# Mutating an antibody Fv against an Acetomicrobium putative transcriptional regulator

The target was a putative transcriptional regulator from Acetomicrobium.

Target sequence: MDHALLGKIIGNLLRKRRMELNYTQLDVCKAASISQGQLSRIENGLRIPSLALLLNICKKLNWNLNIGDITKFLSDDKSSEEKEENKENAEKEGSTEDGEDAEEPV

Starting Fv, numbered sequentially along each chain: VH: EVQLVQSGAEVKKPGASVKVSCKASGYTFTDYQTHWVRQAPGQGLEWIGGIFPPLDLLFYRRKFQGRVTMTADTSTSTVYMELSSLRSEDTAVYYCARQDEDRPPLDYWGQGTLVTVSS VL: DVQVTQSPSSLSASVGDRVTITCRSSESLISEPGINRLSWYLHKPGKAPQLLIYEASIRFSGVPDRFSGSGSGTDFTLTISSLQPEDFATYYCQQVLPKDYTFGQGTKVEIK

Every structure and outcome here was predicted by computer, and none was measured.

## 1. Heavy D102N

Heavy Asp102, in CDR-H3, formed a salt bridge with target Arg18 and rested against target Thr24. With Asn there, the modelled interaction got stronger, and this design became the incumbent, the base for further mutations.

Asn102 lay against target Gln25 and hydrogen-bonded to its backbone and side chain. An amide can donate hydrogen bonds where a carboxylate cannot, which probably outweighed the lost salt bridge.

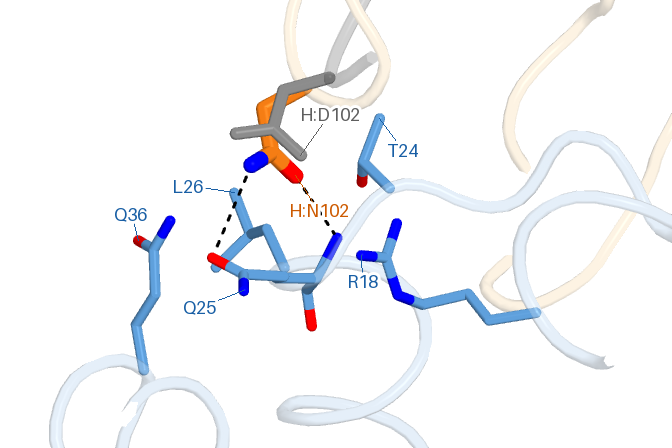
Heavy D102N near target Arg18, Thr24 and Gln25, with the old side chain gray, the new one orange and target residues blue. These views use one predicted model apiece and draw its polar contacts as dashes; the discussion ignores those that don't recur across predictions.

## 2. Light E32D/P33V

In CDR-L1, light Glu32 grazed target Tyr23, while light Pro33 sat against target Asp27 and Lys30. Predicted binding was about the same, so the incumbent stayed.

Asp32 brushed target Tyr23 and Lys30, and Val33 kept the proline's partners. Preserving an acid and a small nonpolar residue apparently changed little.

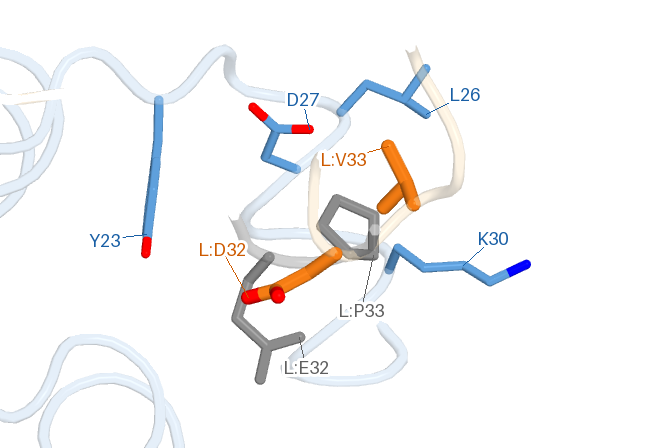
Light E32D/P33V beside target Tyr23, Asp27 and Lys30.

## 3. Light K99F

Light Lys99, in CDR-L3, had no consistent target contact in the incumbent. The mutation brought neither a predicted gain nor a loss and was not kept.

Phe99 leaned on target Glu20, but light Tyr101 lost its hydrogen bond to target Asn22, and light Glu55 came near the similarly charged target Asp27. These changes may have cancelled out.

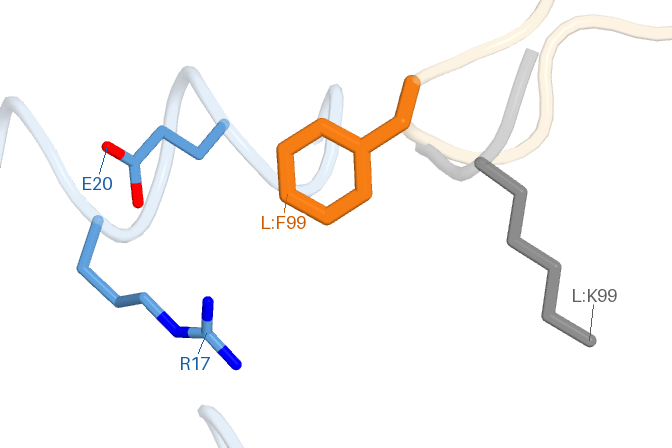
Light K99F near target Arg17 and Glu20, with the old binder overlaid on the new pose.

## 4. Heavy L57D

Heavy Leu57, in CDR-H2, lay across target Lys16, Met19 and Glu20. Predicted binding was far weaker with Asp, and the mutation was dropped.

The variant could not be placed reliably, so its contacts were unknown. A likely explanation is that it removed nonpolar cover from target Met19 and put a negative charge near target Glu20.

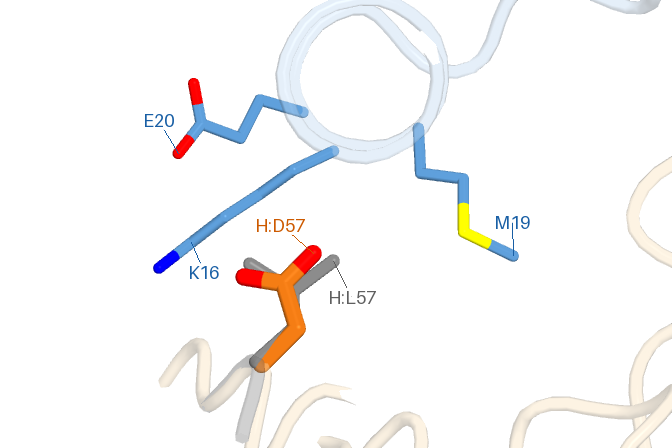
Heavy L57D overlaid on the earlier pose, with target Lys16, Met19 and Glu20.

## 5. Heavy F52Q/E101H

Heavy Phe52, in CDR-H2, pressed against target Arg15 and Met19. Heavy Glu101, in CDR-H3, formed salt bridges with target Arg15 and Arg18, touched Met19 and sat near the target's Glu43. The pair produced a large predicted loss, leaving the incumbent in place.

No trustworthy pose emerged. Losing either the aromatic surface or the negative charge could have been costly, and this design did not separate them.

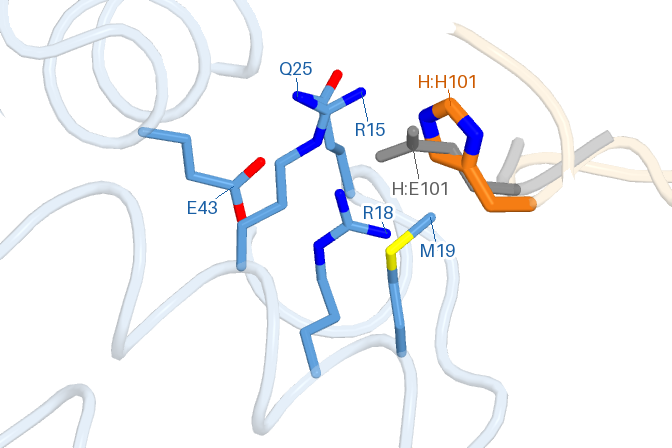
Heavy E101H overlaid on the earlier pose, with target Arg15, Arg18, Met19 and Glu43.

## 6. Heavy F52N / light P98Q

Heavy Phe52 covered target Arg15 and Met19, and light Pro98, in CDR-L3, touched target Leu21. This design was expected to be a much weaker binder and was set aside.

Its binding geometry was also uncertain. Both designs with a polar amide at heavy 52 fared badly, suggesting that the ring mattered, although each carried a second mutation.

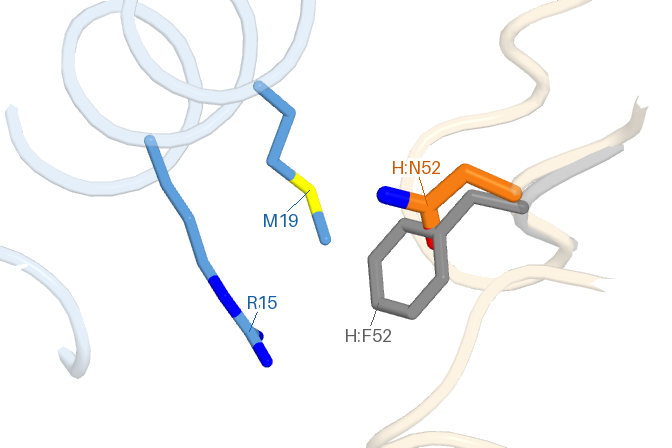
Heavy F52N overlaid on the earlier pose, with target Arg15 and Met19.

## 7. Heavy P104L / light P98V

Heavy Pro104, in CDR-H3, made no lasting target contact in the incumbent, while light Pro98 rested on target Leu21. The modelled interaction got much stronger, and both mutations joined heavy D102N in the new incumbent.

Leu104 reached target Thr24, whereas Val98 only skimmed target Asn22. In the light chain, Ser31 gained a hydrogen bond to target Asp27, Glu32 a salt bridge with target Lys60, and Pro33 contact with target Leu26. Heavy Gln99 lost its hydrogen bond to target Asn22. Replacing the prolines may have let the loops settle differently, but neither mutation could be credited alone.

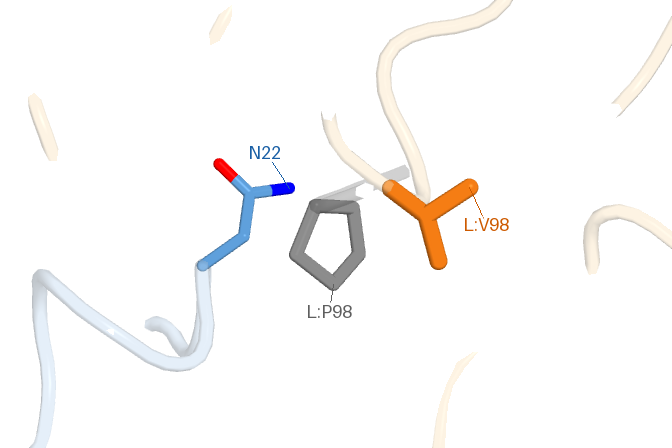
Light P98V beside target Asn22, with the old binder overlaid on the new pose.

## 8. Heavy E101D / light R37Q

Heavy Glu101 paired with target Arg15 and Arg18, and light Arg37, in CDR-L1, hydrogen-bonded to target Thr24. The result was a predicted loss, and neither mutation was kept.

Asp101 retained the salt bridges, but Gln37 found no stable partner. The links from light Ser31 to target Asp27 and from light Glu32 to target Lys60 also disappeared, hinting at a loosened CDR-L1.

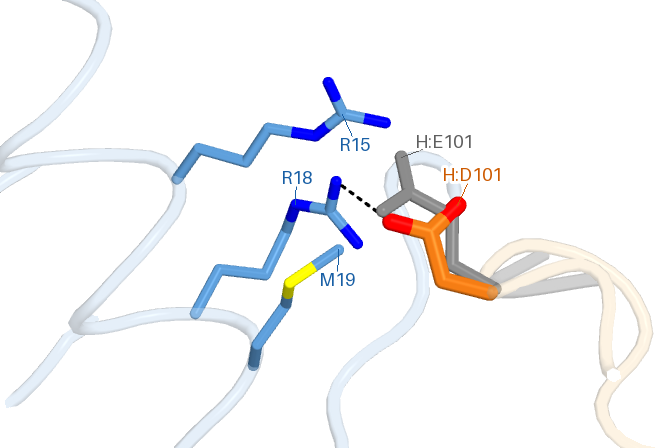
Heavy E101D with target Arg15, Arg18 and Met19, the old binder overlaid on the new pose.

## 9. Heavy E101D

Here only heavy Glu101 changed, the partner of target Arg15, Arg18 and Met19. Predicted binding was essentially unchanged, and the incumbent kept Glu.

Asp101 held on to target Arg18 and Met19. It lost the bridge to target Arg15 but no longer sat near target Glu43, perhaps an even trade. This pointed to light R37Q as the likelier cause of the loss in design 8.

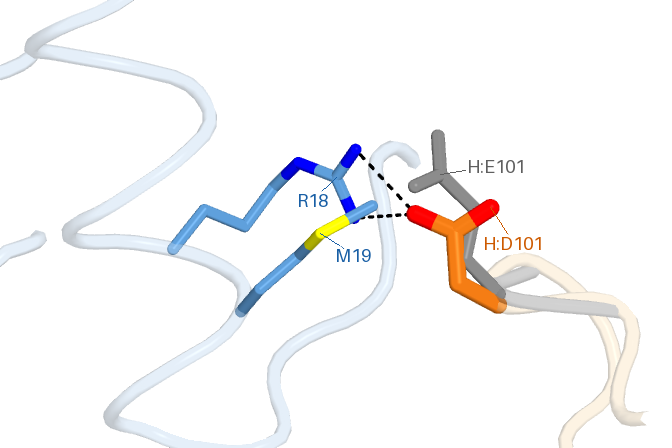
Heavy E101D with target Arg18 and Met19, the old binder overlaid on the new pose.

## 10. Heavy F59K / light S31H

Heavy Phe59, in CDR-H2, lay against target Met19, and light Ser31 hydrogen-bonded to target Asp27. The modelled interaction got weaker, so the incumbent stood.

Lys59 touched target Glu20 and hydrogen-bonded to target Asn22 and the Met19 backbone. His31 kept the bond to target Asp27 and contacted target Tyr23. However, light Pro33 left target Leu26 and Asp27, light Arg37 lost its bond to target Thr24, and light Glu32 approached the negative Asp27. The added contacts apparently did not repay the lost ring or the disturbed CDR-L1, and either mutation could have been responsible.

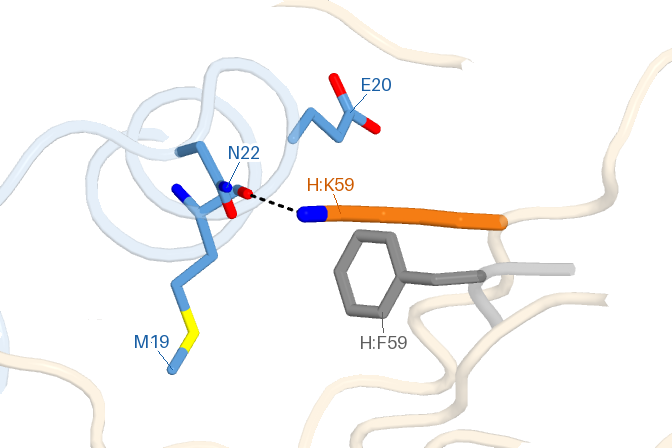
Heavy F59K near target Met19, Glu20 and Asn22.

## 11. Heavy L104V

Heavy Leu104 sat against target Thr24. Shortening it to Val caused a large predicted loss, and Leu stayed.

Val104 made no persistent contact. Heavy Leu57 also lost target Glu20, light Glu32 lost target Lys60, and light Arg37 lost target Thr24. Since neither Pro nor Val engaged Thr24, leucine's reach seemed to matter beyond its nonpolar character.

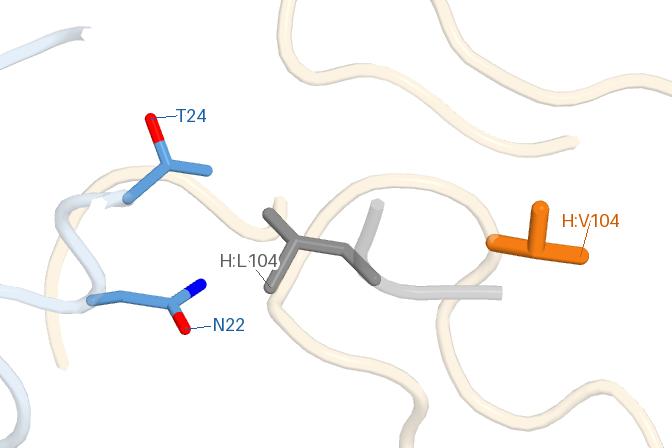
Heavy L104V near target Asn22 and Thr24.

## 12. Light P33A

Light Pro33 touched target Leu26, Asp27 and Lys30. The Ala variant was expected to be a stronger binder and became the incumbent.

Ala33 still met target Leu26 and Asp27, and its backbone now hydrogen-bonded to Asp27. Light Glu32 gave up target Lys60 but gained its own backbone bond to Asp27 and contact with target Ala31. Proline lacks a backbone NH, so supplying one beside a carboxylate plausibly explained the gain. Val also has that NH, but design 2 tested it alongside E32D on an earlier incumbent.

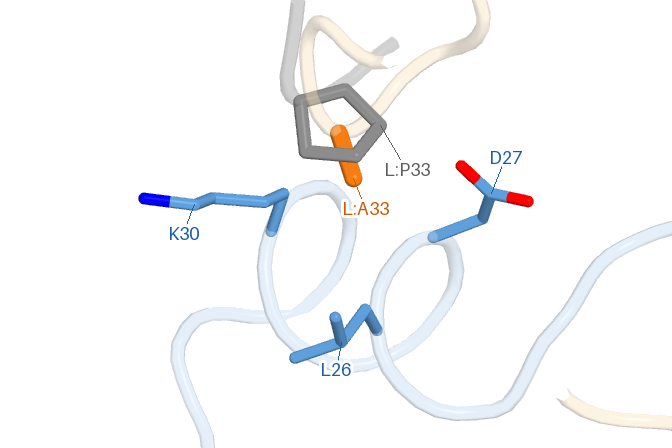
Light P33A beside target Leu26, Asp27 and Lys30.

## 13. Light Y101R

Light Tyr101, in CDR-L3, rested against target Asn22 and hydrogen-bonded to it. With Arg, predicted binding was weaker, and the incumbent was retained.

Arg101 kept a hydrogen bond but not the packing, and the binder shifted. Light Lys99 lost its bond to target Asn22, although light Val98 gained a backbone bond there and light Arg37 paired with target Asp27. The flat ring may have helped to seat Asn22.

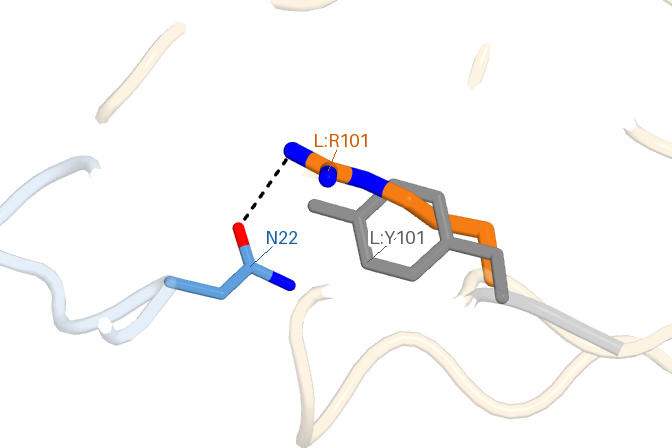
Light Y101R beside target Asn22, with the old binder overlaid on the new pose.

## 14. Heavy Q33R / light R37F

Heavy Gln33, in CDR-H1, had only glancing contact with target Met19, while light Arg37 hydrogen-bonded to target Thr24. Together the mutations gave a predicted loss and were discarded.

In an altered pose, Arg33 hydrogen-bonded to target Asn22, which lost its bond to light Lys99. Phe37 lay on target Thr24 without bonding to it. As in design 8, removing Arg37 may have hurt, but its effect was not isolated.

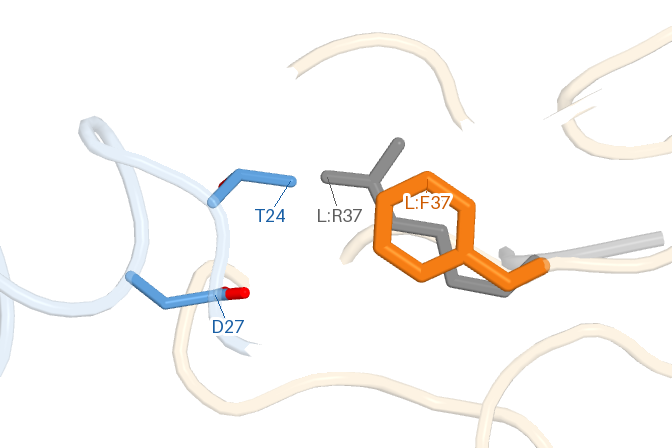
Light R37F near target Thr24 and Asp27.

## 15. Heavy L57R

In the incumbent, heavy Leu57 contacted target Lys16 and Met19. The modelled interaction got far weaker with Arg, so Leu remained.

Arg57 touched the same residues but put a positive charge beside target Lys16. The binder moved, breaking hydrogen bonds from heavy Asn102 to target Gln25 and from light Lys99 to target Asn22, though light Arg37 gained a salt bridge with target Asp27. With both Asp and Arg faring badly, this position appeared to prefer an uncharged, nonpolar side chain.

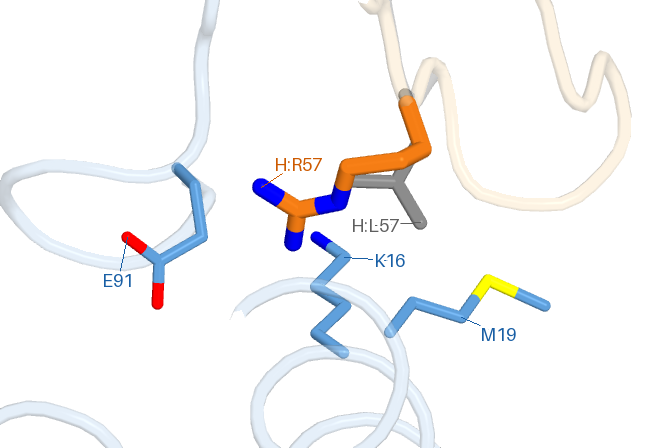
Heavy L57R near target Lys16 and Met19, with the old binder overlaid on the new pose.

## The best design and what the predictions favored

Design 12 was best overall, carrying heavy D102N/P104L and light P33A/P98V. Its interface was modelled with confidence, and it was expected to be a much stronger binder than the start.

Final sequence: VH: EVQLVQSGAEVKKPGASVKVSCKASGYTFTDYQTHWVRQAPGQGLEWIGGIFPPLDLLFYRRKFQGRVTMTADTSTSTVYMELSSLRSEDTAVYYCARQDENRLPLDYWGQGTLVTVSS VL: DVQVTQSPSSLSASVGDRVTITCRSSESLISEAGINRLSWYLHKPGKAPQLLIYEASIRFSGVPDRFSGSGSGTDFTLTISSLQPEDFATYYCQQVLVKDYTFGQGTKVEIK

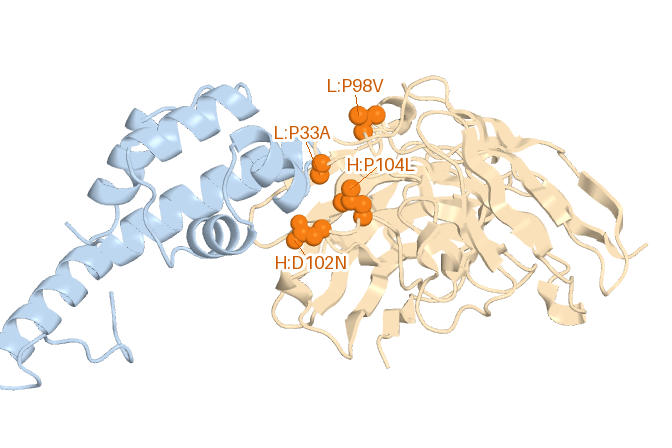
The final complex, with the target pale blue, the binder pale orange and side chains that differ from the start as orange spheres.

The predictions favored nonpolar cover over the target helix bearing Arg15, Lys16 and Met19, supplied by heavy Phe52, Leu55, Leu57 and Phe59. Nearby, they accepted either Glu or Asp at heavy 101 facing target Arg18, and preferred Asn at heavy 102 for target Gln25 and the reach of Leu at heavy 104 for target Thr24.

On the light chain, they favored hydrogen bonds: Ser31 and the backbone of Glu32 and Ala33 to target Asp27, Arg37 to target Thr24, and Tyr101, Lys99 and the CDR-L3 backbone to target Asn22.

They disfavored a charge of either sign at heavy 57, the shorter Val at heavy 104 and Arg at light 101. Replacing heavy Phe52, heavy Phe59, light Ser31 or light Arg37 also looked risky, although that evidence came only from paired mutations.